# Nanobody substitutions against an anti-sigma factor antagonist

The target is an anti-sigma factor antagonist from Gammaproteobacteria.

Target sequence: MNIEIETHNNYQVVKLYGEVDLSNSRSIKLDIIKLIKSKNNIIVDFTHLQYIDSSGMASLVEAFNEARENDTEFHIVGANGSPLQVLQLTRLNTVFNLADSVSAVSNNG

Starting nanobody sequence: QVQLQESGGGLVQAGGSLRLSCTTSGFTSDFLIISWFRQAPGEEREFVGEIITLIDTTRYADSVKGRFTISRDNAKNTFYLQMNSLKTEDTAVYYCARAVNPGGSPSSLDAYDPWGQGTQVTVSS

A model of the two together, with the target as the first chain:
Amino acid sequence: MNIEIETHNNYQVVKLYGEVDLSNSRSIKLDIIKLIKSKNNIIVDFTHLQYIDSSGMASLVEAFNEARENDTEFHIVGANGSPLQVLQLTRLNTVFNLADSVSAVSNNG
Amino acid sequence: QVQLQESGGGLVQAGGSLRLSCTTSGFTSDFLIISWFRQAPGEEREFVGEIITLIDTTRYADSVKGRFTISRDNAKNTFYLQMNSLKTEDTAVYYCARAVNPGGSPSSLDAYDPWGQGTQVTVSS
């Protein structure tokens, strides 16, 4: 299973595991967008994410844009390794709010 | 220190157009989201629209969509709000603001620092 969703305070935490690529990025995006359209604030947890490609990143940009359209929060936590390098190379680390952990987001805001 | 200053407000007849400017000082190239808000008398500040320069995205509140356009002139460190087909309900003080927390919701006022001082737009019938 590549995804687990749990509630933490007023956030829905979408935990990503293993690899996100063309085979699953659309499904992950649709799950996140469904939560956003229900007015949920989103944290995407990269802690256990080992790999993400351009299709996965594009799906997250689409979810981010949906969150802004729905006036909800969108955060990424726990980015490390290869996924963090992709965020930095694309400069998406300047678009997404990157935080260390779920508690760093929920305690500040 | 980053500072923002709005200009270009004034009196305009319904159906008319007006262009507001948001001039920056102390601004650096890492400035990513500029938003416009407005506040009518007795109301809270409300979101009008935003520009996210890195991903080349603009977004607008439903009440102004299709009538207002946000743009940027990098040579002048200036952001514009072009307001067309103005209505009397567009009468407000207009503010520009920089998002300091892109993870926060667009309408959350505490996600923005600094704010400009505001410019009055009055739309007469």

All structures and binding effects here are computed predictions that only experiments could confirm.

## Step 1: P106Y

P106, in the binder's CDR3, rests against target R68 and D71. Replacing it with tyrosine is expected to reduce affinity, so the starting design is kept. Y106 retains both contacts and adds a backbone hydrogen bond to D71, but binder S105 loses its packing against target D71 and T72. Proline probably holds the loop in a shape that seats its neighbor.

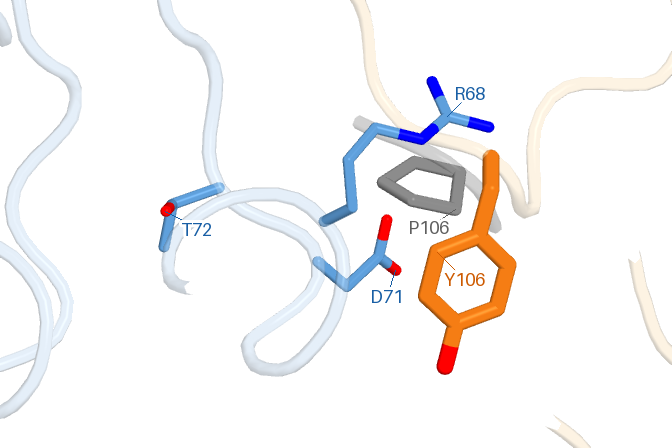
P106Y beside target R68, D71 and T72, with the old side chain gray, the new one orange and target residues blue. The close-ups each come from a single predicted structure, whose polar contacts are dashed; only those that persist from model to model count as bonds in the text.

## Step 2: P106Q

The same proline, lying against target R68 and D71, becomes glutamine. This variant is a much poorer predicted binder and is dropped. It cannot be placed reliably on the target, so its contacts are unknown, but the result fits a need for proline's rigidity.

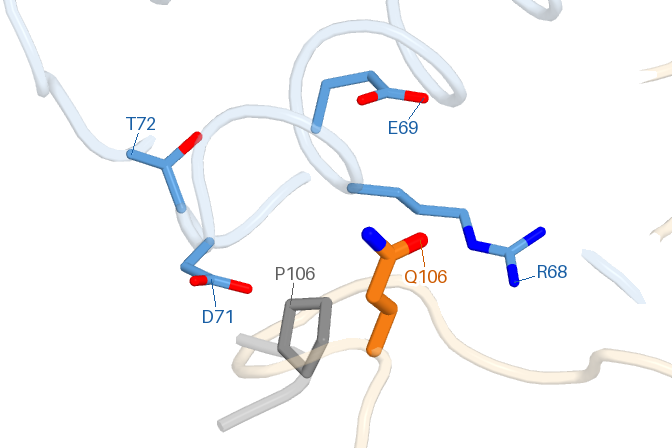
P106Q near target R68, E69, D71 and T72.

## Step 3: G103E

Glutamate replaces CDR3 residue G103, whose backbone hydrogen bonds to F74 and H75 in a target strand. Predicted binding is greatly reduced, and glycine stays. No dependable bound arrangement emerges. A likely explanation is that such close backbone pairing leaves little room for a side chain, or needs a conformation that favors glycine.

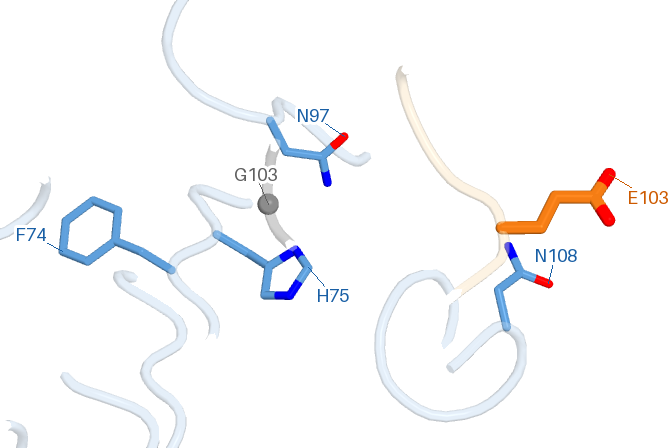
G103E laid onto the earlier pose, near target F74, H75 and N97.

## Step 4: L54Y/R59K/P106K

Three binder residues change together. In CDR2, L54 touches target R91 and V95, while R59 lies along target R68 and E69, hydrogen bonding to the backbone of the first and forming a salt bridge with the second. P106 contacts target R68 and D71.

The combination is predicted to bind worse than the start and is discarded. The binder shifts, with Y54 reaching target M57, A58, V61, T90 and L92. Both new lysines form salt bridges with target E69, but binder K65 loses its own, and binder E50 and P102 lose contacts with target R68. These losses may outweigh the gains, although no single substitution can be blamed.

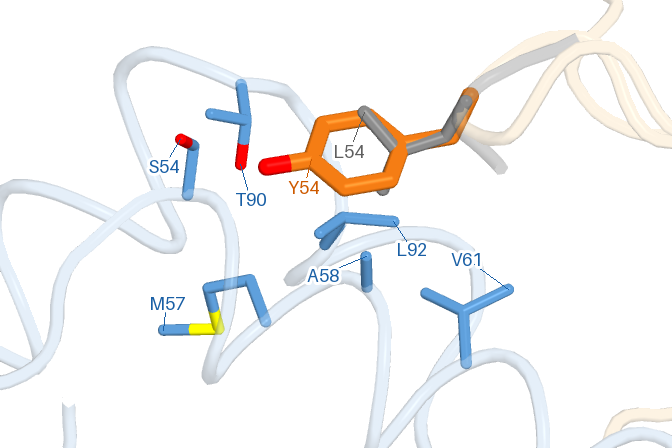
L54Y near target M57, A58, V61, T90 and L92, with the old binder laid onto the new pose.

## Step 5: I33D/E50R/I55Q

Before these substitutions, I33 in CDR1 only grazes target R68, E50 in CDR2 packs against that arginine in a salt bridge, and I55 in CDR2 touches target F64. Together they are expected to reduce affinity sharply, and none is kept. The variant has no reliable placement. Putting a positive charge beside R68 and a polar amide against F64 could each be costly, but the effects are not separated.

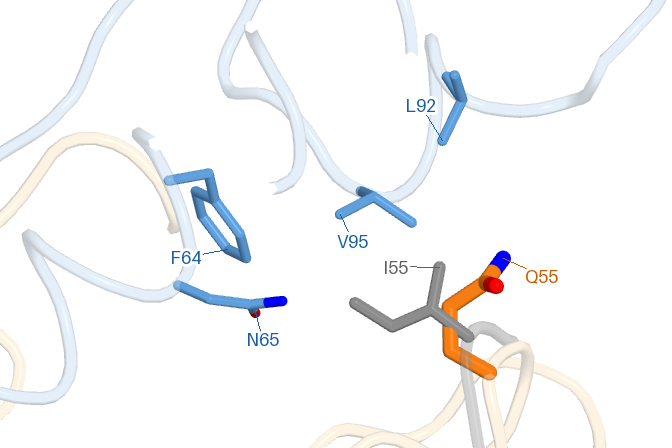
I55Q laid onto the earlier pose, near target F64, N65, L92 and V95.

## Step 6: S105P

S105, which sits in CDR3 against target D71 and T72, becomes proline. Predicted binding is improved, making this the best design so far. P105 touches target D71 and E73. A compact nonpolar side chain may suit this target loop better than a hydroxyl that has no hydrogen-bond partner on the target, and the ring may also steady CDR3.

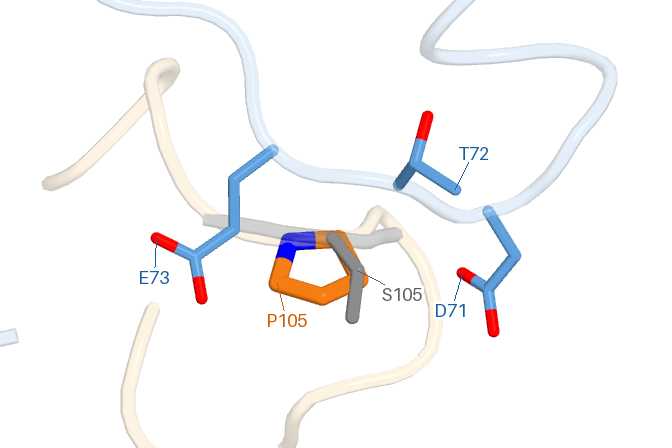
S105P beside target D71, T72 and E73.

## Step 7: R59Y

Tyrosine replaces binder R59, which now hydrogen bonds to target N65, lies against the like-charged R68 and forms a salt bridge with E69. The variant is predicted to bind far worse than the S105P design, so arginine remains. Y59 still touches R68 and E69 but makes neither polar bond, and binder I55 and P102 lose packing in the target's F64 and V95 patch. Arginine's polar bonds appear to anchor CDR2 despite the nearby positive charge.

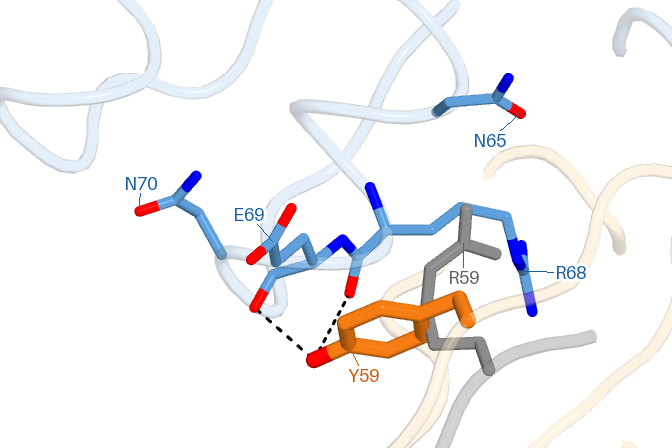
R59Y beside target N65, R68 and E69.

## Step 8: L32N

L32 in CDR1, which has no persistent target contact in the best design so far, becomes asparagine. This is expected to enhance affinity and is carried forward with S105P. N32 hydrogen bonds to the backbone of target T94, while binder I52, L54 and I55 gain contacts with target V95, L92 and V61, respectively. The amide plausibly provides an anchor that helps CDR2 settle onto these nonpolar residues.

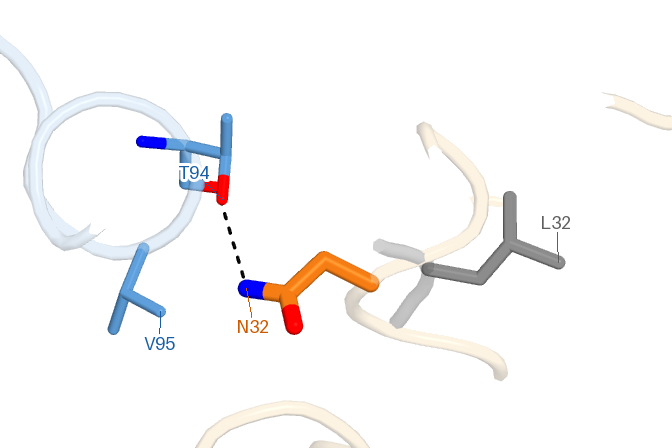
L32N beside target T94 and V95.

## Step 9: P102I

Isoleucine replaces CDR3 residue P102, which touches target V95 and N97 and hydrogen bonds through its backbone to target R68. The result is a much poorer predicted binder and is set aside. I102 keeps the same contacts, and the only addition is binder D62 approaching the like-charged target E69. The contacts do not readily explain so large a loss, though a branched side chain may strain the loop.

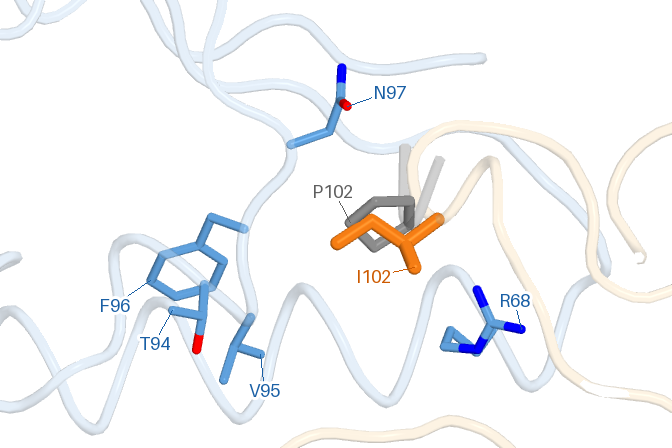
P102I near target R68, V95 and N97.

## Step 10: I52D

In CDR2, I52 lies against target F64 and V95. With aspartate there, predicted binding is strongly reduced, so isoleucine is retained. D52 only brushes target N65. Binder F31, I33 and P102 pick up contacts, but E50 loses its packing on target R68, and L54 leaves target R91 and L92. A carboxylate is probably a poor match for this hydrophobic patch, because burying it costs its hydration.

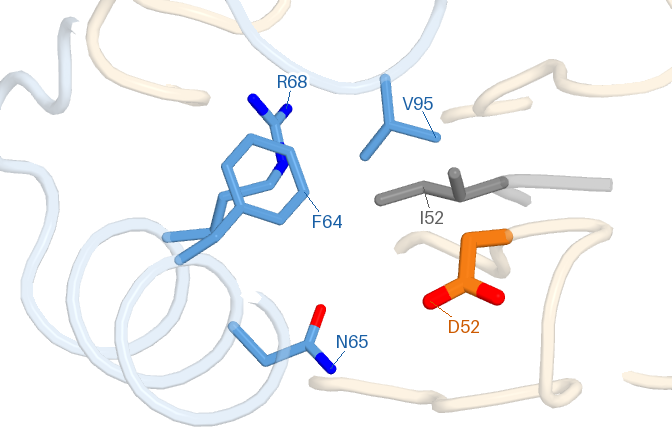
I52D near target F64, N65, R68 and V95.

## Step 11: G103E

G103E is now applied to the L32N/S105P design, where the glycine backbone still bonds to target F74 and H75. The variant is predicted to bind far worse and is rejected. As in step 3, it has no trustworthy bound structure, which suggests that the constraint on this position persists in both backgrounds.

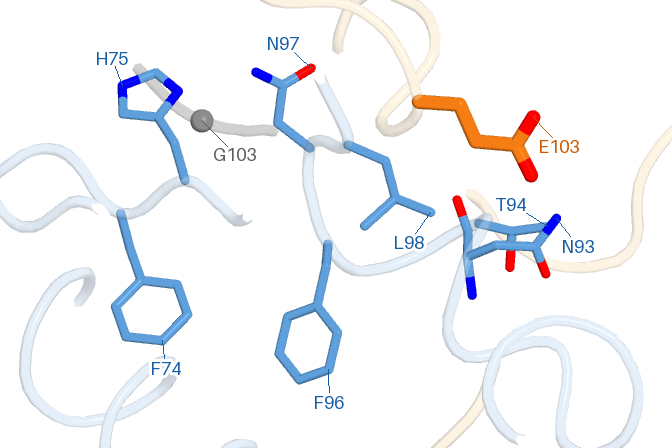
G103E laid onto the earlier pose, near target F74, H75, F96 and N97.

## Step 12: L54I/P102G/P105A

Going into this step, binder L54 touches target R91, L92 and V95. P102 meets target V95 and N97 and bonds through its backbone to R68, and P105 rests on target D71 and E73.

The triple variant is a better predicted binder and becomes the best design so far. I54 keeps target R91 and V95, and A105 touches target D71 and T72. G102 retains the R68 bond and adds a backbone-to-backbone hydrogen bond with V95. Nearby, binder N101 now packs and hydrogen bonds with target N97, and the backbone of binder G104 bonds to R68. CDR3 seems to fit more closely, although this step alone cannot apportion credit.

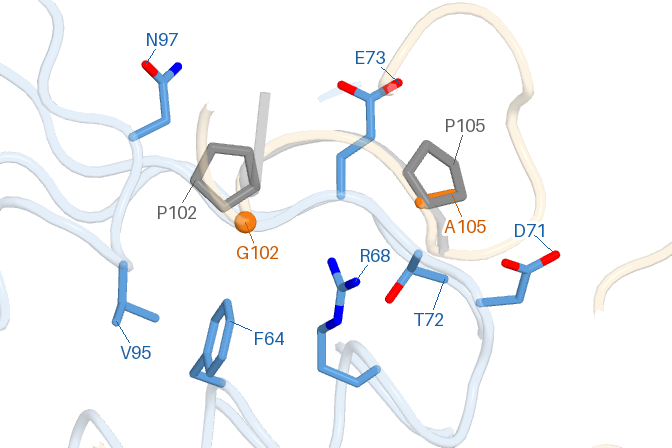
P102G and P105A near target R68, D71, T72, V95 and N97.

## Step 13: G102P

Proline returns in place of binder G102, whose backbone bonds to target R68 and V95. This is expected to reduce affinity greatly, so glycine is kept. P102 holds the R68 bond and touches target V95 and N97, but the V95 hydrogen bond disappears, as do binder N101's contacts with N97. This isolates position 102 as important. Proline has no backbone NH to donate, and since isoleucine has one yet fares poorly in step 9, glycine's small size or flexibility probably matters too.

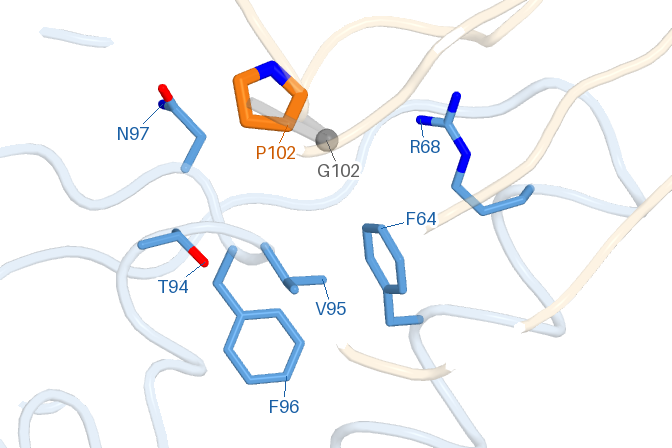
G102P near target R68, V95 and N97.

## Step 14: G104L

Leucine replaces CDR3 residue G104, which makes a backbone hydrogen bond to target R68. Predicted binding is essentially unchanged, and the step 12 design stands. L104 gives up that bond and lies against target E73, an exchange that may roughly balance.

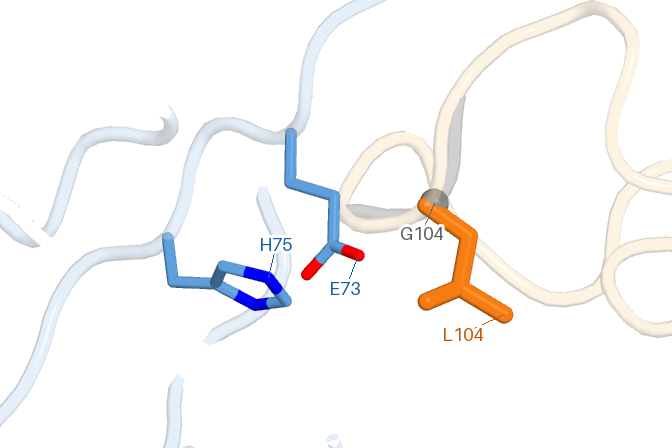
G104L beside target E73 and H75.

## Step 15: F31S

F31 in CDR1, which lacks a consistent target contact, becomes serine. The variant is predicted to bind about as well as the best design so far and is not adopted. S31 only skims target R91 and T94. Binder I55 and N101 gain packing on target V95 and F96, respectively, perhaps offsetting the loss of binder N32's hydrogen bond to T94.

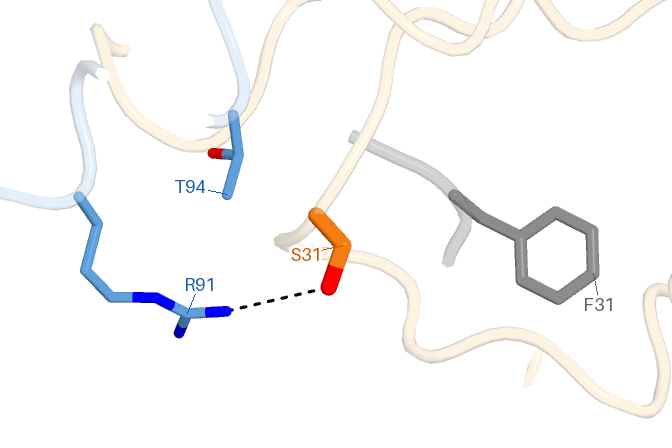
F31S near target R91 and T94, with the old binder laid onto the new pose.

## Step 16: D110E

D110 in CDR3 makes no lasting contact with the target. Lengthening it to glutamate leaves predicted binding about the same, and aspartate stays. E110 also remains off the interface, which probably explains why this charge-preserving substitution matters so little.

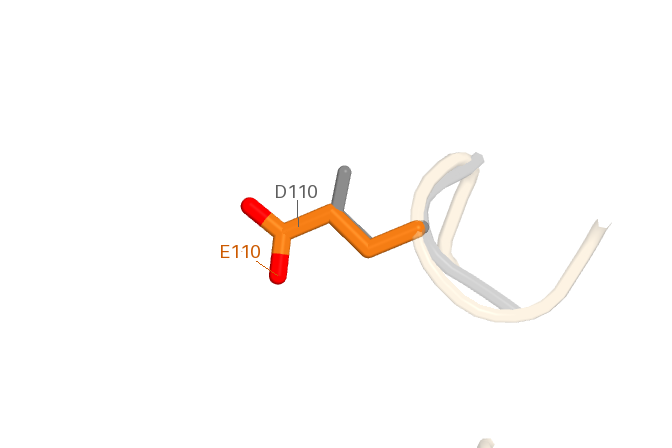
D110E, with no target residue close enough to be drawn.

## The best design and what the predictions favor

The best design overall comes from step 12. It differs from the start by L32N/L54I/P102G/S105A and is predicted to bind far better.

Final sequence: QVQLQESGGGLVQAGGSLRLSCTTSGFTSDFNIISWFRQAPGEEREFVGEIITIIDTTRYADSVKGRFTISRDNAKNTFYLQMNSLKTEDTAVYYCARAVNGGGAPSSLDAYDPWGQGTQVTVSS

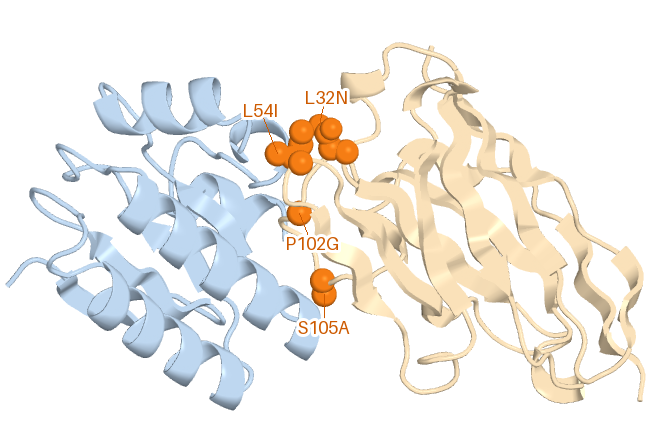
The final complex, with the target pale blue, the binder pale orange and side chains that differ from the start as orange spheres.

The predictions favor a compact CDR3 that binds largely through its backbone. Glycines at binder positions 102 and 103 pair with the backbones of target V95 and F74. Alanine or proline at 105 and proline at 106 fit around target D71, while binder S107 and N101 hydrogen bond to target D71 and N97.

In CDR2, the favored design places aliphatic side chains at 52, 54 and 55 over target V61, F64, R91 and V95. An acid at 50 pairs with target R68, and arginine at 59 with target E69. In CDR1, asparagine at 32 supplies a hydrogen bond to target T94. Binder positions 31, 104 and 110 each tolerate the one alternative tried.

The predictions argue against aspartate at binder position 52, tyrosine at 59, proline or isoleucine at 102, glutamate at 103, and larger residues in place of proline at 106.